The binder covers a mostly helical surface of the Myb-like transcriptional activator from Rhizophagus, where leucine and aromatic side chains lie beside several positively charged residues and a polar loop. It is a 65-residue minibinder that meets this surface with two helices.

Target sequence: MHRQHIHWKPEEDEKLLSLVKHYGKKNWNKIAAEMNTRNSKQCRERFFGHLDDDIDKQPLSKEEDDLILEYRQHETDNGWVKIASVIYEKFKIKRTPNQLKNNYNQRLLKKFYN

Starting binder sequence: QSEIEKIKKQIYRFIKLLKKVKKRKKKSKDPEDKKDLKKEEKQIKKYLRKAIIKLFLEIEKQEKQ

In silico complex, binder last:
Amino acid sequence: MHRQHIHWKPEEDEKLLSLVKHYGKKNWNKIAAEMNTRNSKQCRERFFGHLDDDIDKQPLSKEEDDLILEYRQHETDNGWVKIASVIYEKFKIKRTPNQLKNNYNQRLLKKFYN
Amino acid sequence: QSEIEKIKKQIYRFIKLLKKVKKRKKKSKDPEDKKDLKKEEKQIKKYLRKAIIKLFLEIEKQEKQ
Repeated sequence: MHRQHIHWKPEEDEKLLSLVKHYGKKNWNKIAAEMNTRNSKQCRERFFGHLDDDIDKQPLSKEEDDLILEYRQHETDNGWVKIASVIYEKFKIKRTPNQLKNNYNQRLLKKFYN
Repeated sequence: QSEIEKIKKQIYRFIKLLKKVKKRKKKSKDPEDKKDLKKEEKQIKKYLRKAIIKLFLEIEKQEKQ
């Protein structure tokens, strides 16, 4: 059976969640060994990027949007990981870099134009 | 004249964003990050083009008044 490395199936997500509950959020090598279909990096990235209950999935607030626009215009290099960190420190809202990037490219630039 | 100045300010802001994304793209050593920055650049260029067209249309509109 050929291993799927791009798209996570619901069954893979359920297995990953159960393994994280059993082994915790720090034993990714052991989790990956029992997953057998994904490596430790893939398992960690899937969990923290998509499955972690702590991630706020609500639309970004106006205050979050304003902060993103401000930081993206700065002279210094403000990557999406840094911006997510600043949002958490200021608002105590956990966002992923992908959430911020998608919001910026898909919605915020259009809003900025308008 | 106020509308023209608003559009010029939009153009300036998009030019600043475009300059910064091009600089970030040159500095990036991660191919995936470069791919993402190319997508961002494309979106900024799209809205910059639209703003420039909006400026020309507004100038033409005011000349007819």

All structures and effects on binding described here are predicted by computation, not measured. Each variant is made from the best design so far and compared with it.

What does F14H+D36T do to the starting design? The pair is expected to reduce affinity. In helix 1, binder F14 rests against target F112 and Y113, while in helix 2, binder D36 forms a salt bridge with target K101. Histidine is more polar than phenylalanine and threonine has no charge, so either could be responsible. The variant cannot be placed reliably on the target, leaving its contacts unknown.

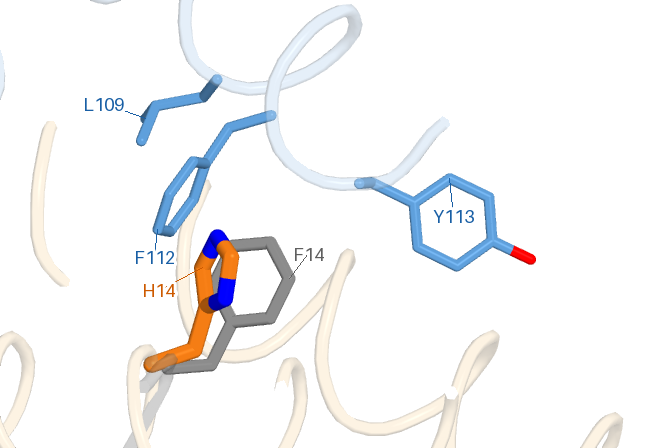
F14H is overlaid on the earlier pose near target L109, F112 and Y113, with the old side chain gray, the new one orange and target residues blue. In every panel, a dashed line is a polar contact in that particular model; the text goes by what most predictions agree on, which may be fewer bonds.

How does Y47K+K50N fare in helix 2? The modelled interaction gets weaker. Binder Y47 lies across target L109, K110 and Y113, and binder K50 also touches Y113. No dependable bound structure emerges for the variant. Losing the broad tyrosine ring is a plausible cause, although the two substitutions are not separated here.

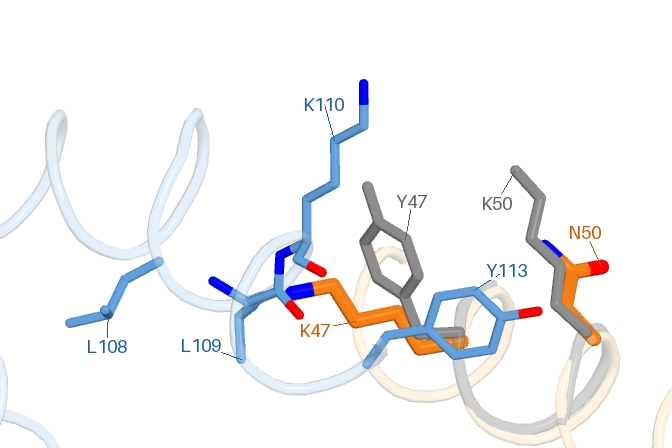
Y47K+K50N is overlaid on the earlier pose beside target L108, L109, K110 and Y113.

What happens with K20R in helix 1? It is predicted to be beneficial and is carried forward. The binder's lysine forms a salt bridge with target E75. Arginine instead lies along target Q73, H74 and E75 and hydrogen-bonds to the backbone of the first two, while binder Q10 gains a hydrogen bond to the backbone of target F112. Arginine's several donor groups may suit the exposed backbone where the target's helix turns into a loop.

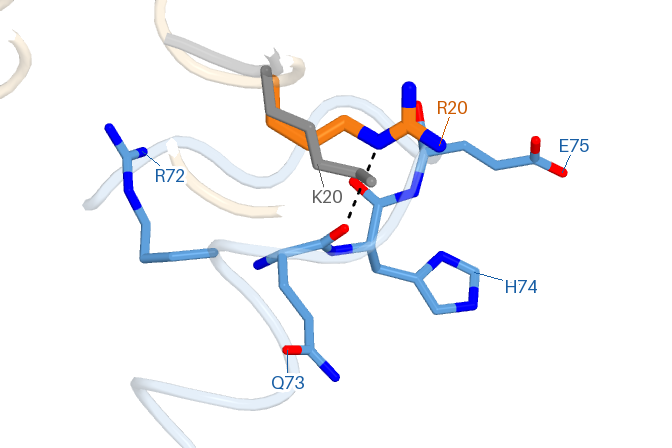
K20R is shown with target R72, Q73, H74 and E75.

What comes of Q43D, which adds a negative charge to helix 2? It is predicted to be harmful. In the best design so far, binder Q43 only grazes target N105 and L109, and aspartate does the same, so the contacts do not explain the result. Aspartate's poorer fit to helices is one possibility.

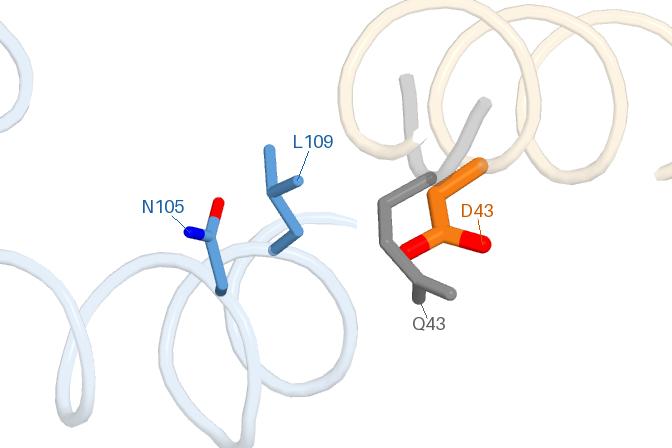
Q43D is shown near target N105 and L109.

What is the effect of Y47E alone? It is expected to reduce affinity greatly. The binder's ring that covers target L109, K110 and Y113 gives way to a smaller, charged side chain, and the binding arrangement becomes uncertain. This single substitution suggests that the patch needs the nonpolar surface tyrosine supplies, even with a positive target residue close by.

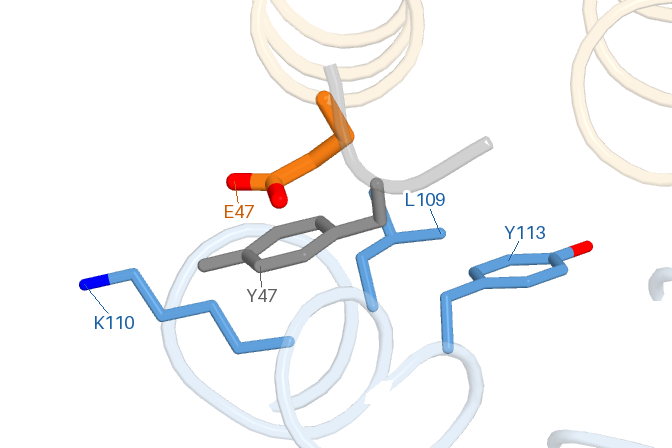
Y47E is shown with target L109, K110 and Y113.

How does the binder respond to F14L? The modelled interaction gets much weaker, and the variant has no reliable placement. Leucine keeps binder position 14 hydrophobic but lacks the flat ring that phenylalanine sets against target F112 and Y113. Size and shape therefore seem to matter as well as hydrophobicity.

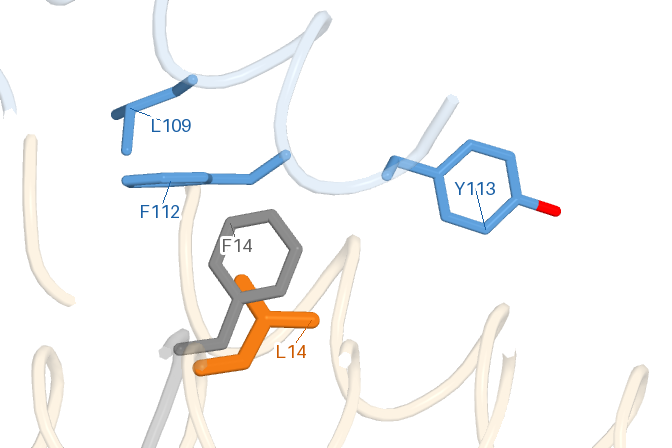
F14L is shown beside target L109, F112 and Y113.

What follows from D36I? It is predicted to be strongly deleterious. Isoleucine cannot make the salt bridge that binder D36 forms with target K101, and its own contacts cannot be assigned with confidence. Both replacements of D36 so far remove the negative charge, which is consistent with that charge helping to position helix 2.

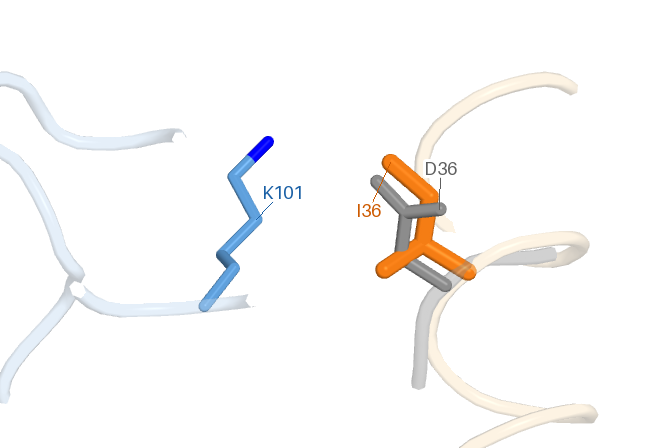
D36I is shown with target K101.

What does L17F bring to helix 1? It is expected to reduce affinity. The binder's leucine touches target R72 and Q73, whereas phenylalanine touches Q73, L109 and F112. Meanwhile binder R20 loses its hydrogen bond to the backbone of target H74. The ring reaches more hydrophobic surface, but perhaps at the cost of the fit along the loop.

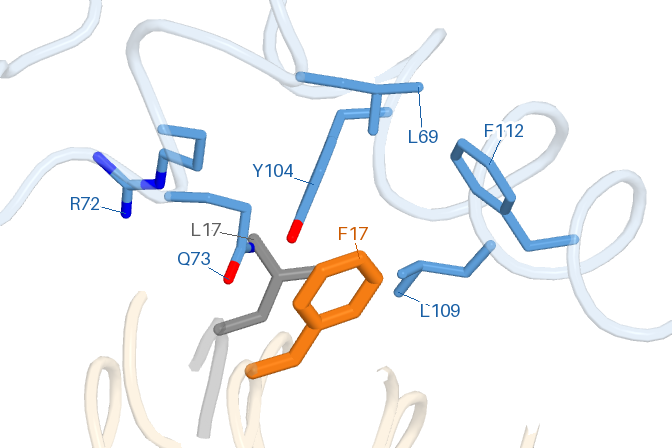
L17F is shown among target L69, R72, Q73, Y104, L109 and F112.

How do the two tryptophans of Q10W+Y47W fare? Together they are predicted to be very harmful, with no trustworthy bound structure. Binder Q10 hydrogen-bonds to the backbone of target F112 and Y113, and binder Y47 covers target L109, K110 and Y113. Tryptophan may be too bulky at either site, but the pair cannot show which.

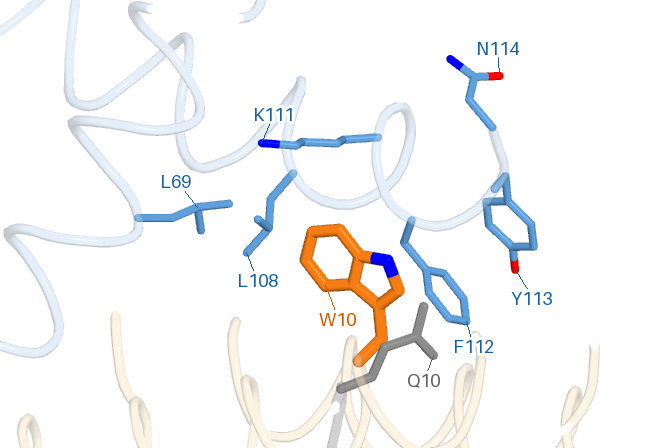
Q10W is shown with target L69, L108, K111, F112, Y113 and N114.

What happens when R13S+R20A replaces two arginines in helix 1? The modelled interaction gets much stronger, and both substitutions are carried forward. Binder R13 hydrogen-bonds to target Q73 and touches Q73 and F112, whereas serine keeps only the F112 contact. Binder A20 still touches target Q73 but gives up arginine's backbone hydrogen bonds.

Elsewhere, binder R24 gains hydrogen bonds to the backbone of target Y71 and H74, and binder K23 meets target E75, although binder D36 packs less closely against target K101. Removing two long, positive side chains may let helix 1 settle so that R24 engages the loop. Neither substitution can be credited alone.

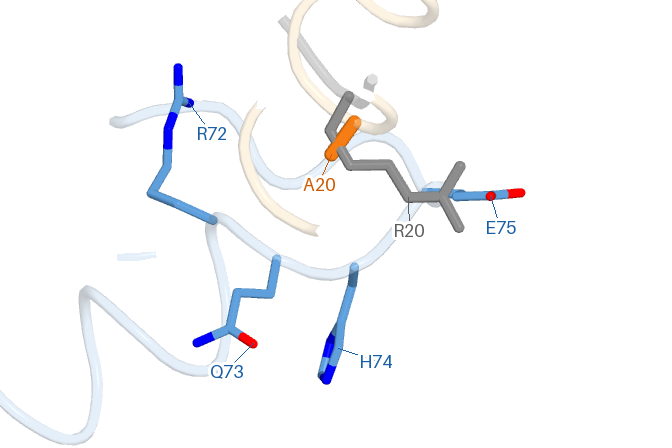
R20A is shown beside target R72, Q73, H74 and E75.

What does L17F do in this new setting? It is predicted to be neutral, and leucine stays. The ring keeps leucine's contacts with target R72 and Q73 and adds L69, Y104, L109 and F112. However, binder K23 leaves target E75, binder A51 leaves target Y113, and binder K54 loses its hydrogen bond to that tyrosine's backbone. Gains and losses may cancel, and the contrast with the earlier L17F shows how much an outcome can depend on neighbouring residues.

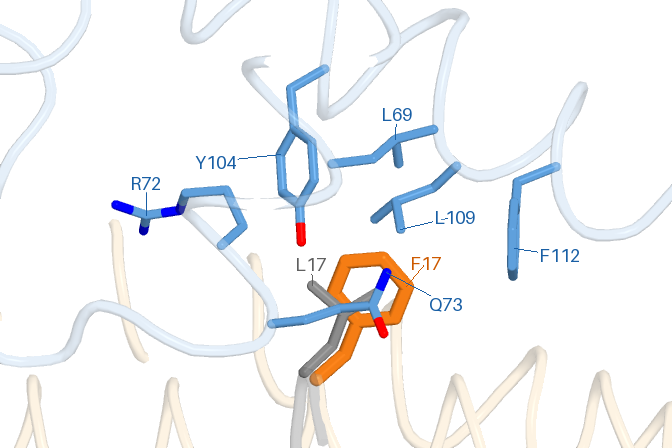
L17F is shown with target L69, R72, Q73, Y104, L109 and F112.

What is the result of S13T+K50L, with a change in each helix? The pair is expected to enhance affinity and joins the best design so far. Binder T13 keeps serine's contact with target F112 and also reaches Q73. Binder L50 sits against target Y113, as lysine did. Threonine's extra methyl group may fill a small gap, and leucine may be a better nonpolar partner for the ring, but their shares are unknown.

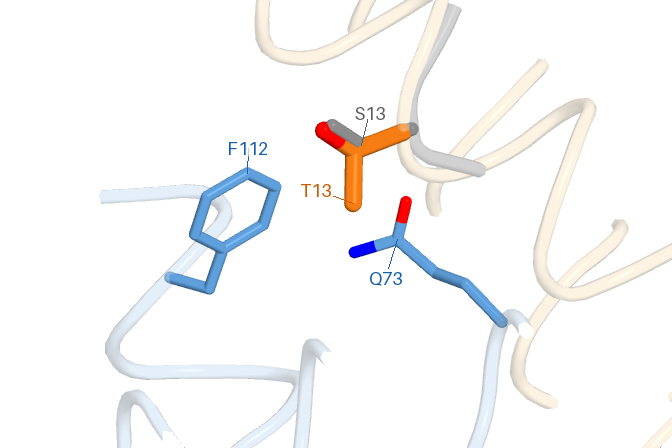
S13T is shown with target Q73 and F112.

How does helix 2 take L37F+I44F? The modelled interaction gets far weaker. Binder position 37 only brushes target R72 with either side chain, while F44 presses against target Y104 and L109, which isoleucine hardly reaches. On the other helix, binder R24 loses its packing against target R72 and its hydrogen bond to the backbone of Y71. The added bulk may shift the binder away from these contacts.

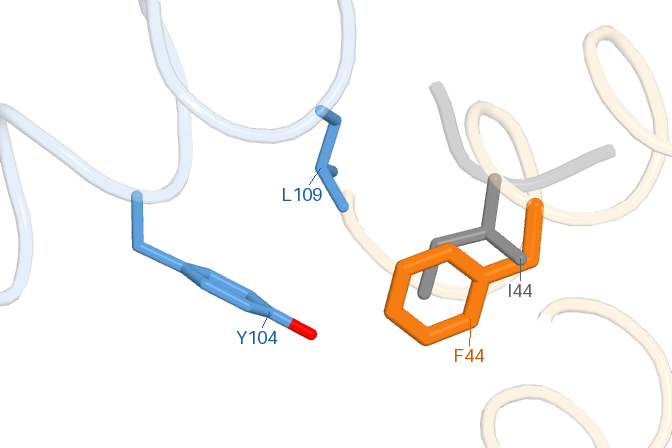
I44F is shown beside target Y104 and L109.

What about E5D, near the start of helix 1? It is predicted to be harmless but brings no gain, so it is not kept. Neither side chain at binder position 5 makes a lasting contact with the target, and the charge is unchanged, which probably explains the indifference.

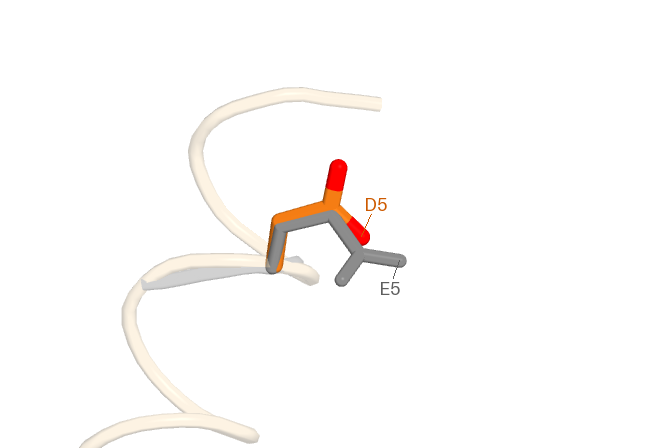
E5D is shown with the old binder overlaid on the new pose and no target residue near enough to draw.

How does F14L fare now that T13, A20 and L50 are present? It is again predicted to be deleterious, though less severely. Leucine keeps the contact with target F112 but loses Y113, and binder Q10 loses its hydrogen bonds to the backbone of both, along with its packing against Y113. New contacts from binder L17 to target F112 and binder I44 to target L109 apparently do not compensate. The phenylalanine ring may help hold Q10 in position.

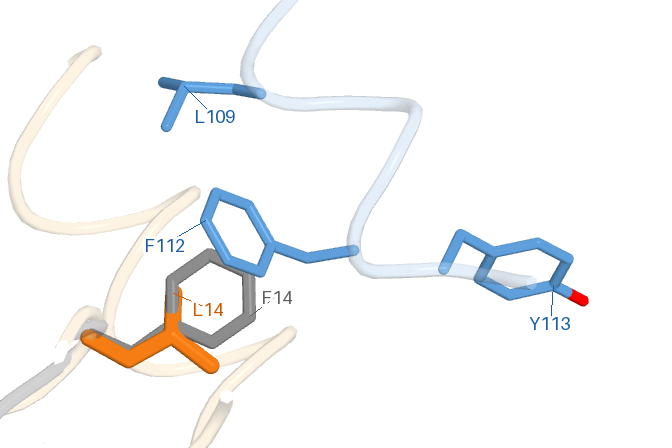
F14L is shown with target L109, F112 and Y113.

What does E40W+L50I do in helix 2? It is expected to reduce affinity sharply, and the variant's placement is uncertain. Binder E40 forms a salt bridge with target R72 and a hydrogen bond with Y104, a combination tryptophan cannot reproduce. That loss is a likely cause, although isoleucine at binder position 50 could also fit less well against target Y113.

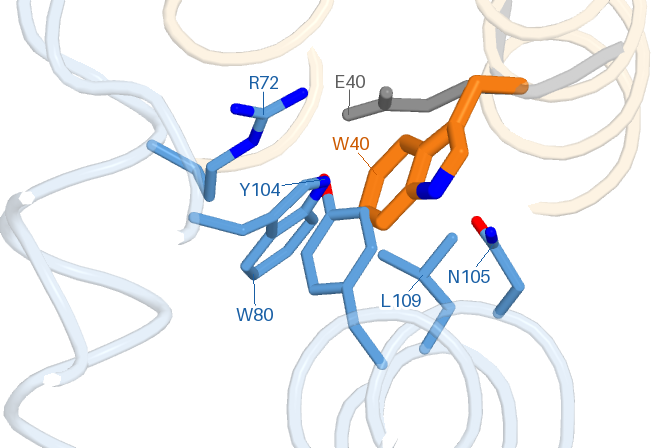
E40W is overlaid on the earlier pose near target R72, W80, Y104, N105 and L109.

What follows when K16D reverses a charge in helix 1? Predicted affinity is about unchanged, and lysine is retained. Both side chains touch target Q73. Binder K23 moves from target E75 to T76, while binder R24 trades a backbone hydrogen bond at target H74 for one at E75 and also touches T76. The loop seems to accept either arrangement.

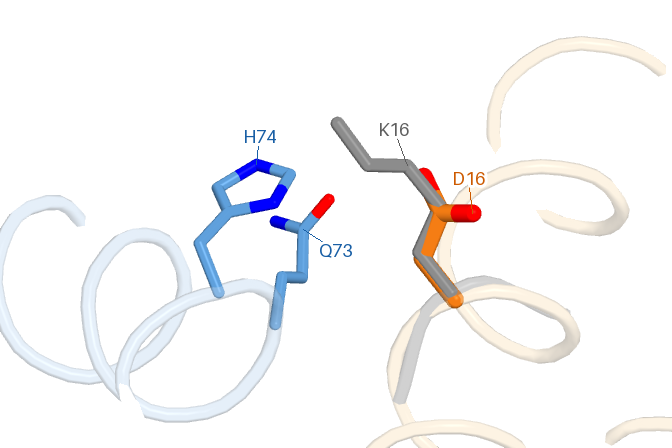
K16D is shown beside target Q73 and H74.

How does L17E+R24S turn out? It is predicted to be highly deleterious, and no reliable complex emerges. Glutamate puts a charge where binder L17 rests against target R72 and Q73. Serine is probably too short to replace the hydrogen bonds from binder R24 to the backbone of target Y71, R72 and H74. Either change could outweigh any relief from separating the like charges of binder R24 and target R72.

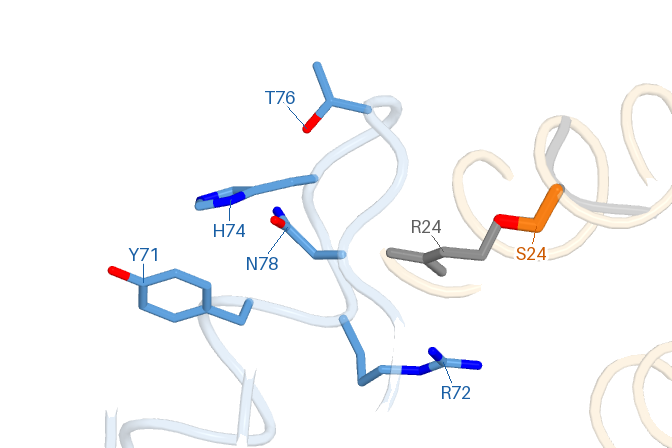
R24S is overlaid on the earlier pose with target Y71, R72, H74, T76 and N78.

What is the effect of F14Y+L17M? The modelled interaction gets weaker. Binder Y14 keeps the contacts with target F112 and Y113 and adds hydrogen bonds to the backbone of L109 and Y113. Binder M17 keeps target Q73 but exchanges R72 for L69, and binder I44 gains contact with target L109. Against this, binder A20 leaves target Q73 and binder R24 loses its hydrogen bond to the backbone of target R72. These losses may outweigh the gains, though neither substitution is isolated.

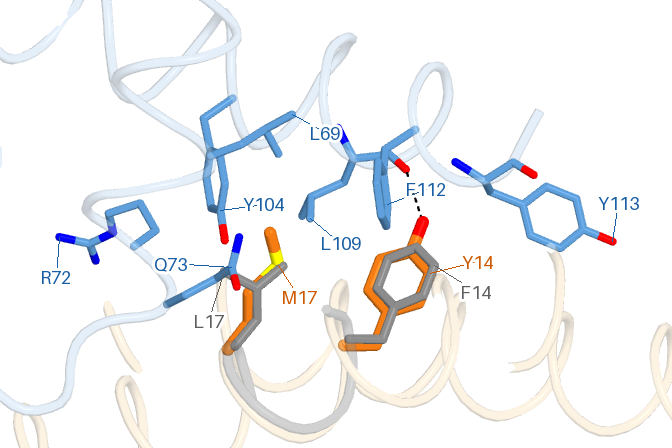
F14Y+L17M is shown among target L69, R72, Q73, Y104, L109, F112 and Y113.

The best design overall is the one reached with S13T+K50L. It differs from the start by R13T+K20A+K50L, has a confidently modelled interface, and is predicted to bind much more strongly.

Final binder sequence: QSEIEKIKKQIYTFIKLLKAVKKRKKKSKDPEDKKDLKKEEKQIKKYLRLAIIKLFLEIEKQEKQ

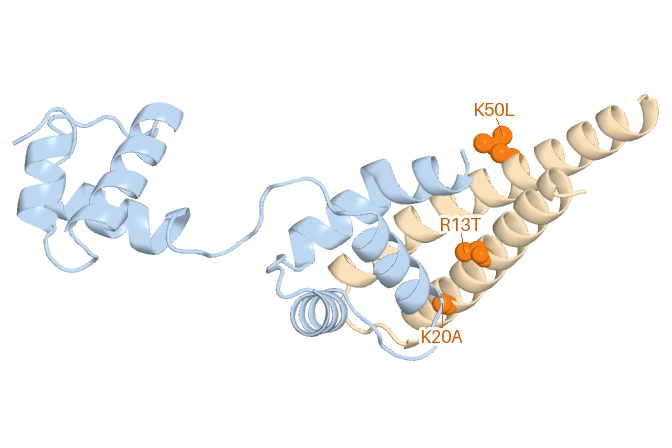
The whole final complex is shown with the target pale blue, the binder pale orange and the side chains of R13T+K20A+K50L as orange spheres.

The predictions favor a binder that covers the target's hydrophobic patch at L109, F112 and Y113 with phenylalanine at position 14 and tyrosine at 47, while binder Q10 hydrogen-bonds to the adjacent backbone. They also favor acidic side chains at binder positions 36 and 40, facing target K101 and R72, and arginine at 24 to reach the backbone of target Y71, R72 and H74. Single substitutions support the roles of positions 14, 36 and 47, whereas those of 10, 24 and 40 are inferred from contacts and paired changes.

Around these anchors, the favored binder has compact side chains at 13 and 20 and leucine at 50, all introduced in pairs, and keeps leucine at 17. Positions 5 and 16 tolerate aspartate. The predictions argue against removing the rings at 14 and 47 or the charge at 36, and against aspartate at 43. They also discourage adding large aromatic side chains to the interface, where new local contacts can come with losses along the target's backbone.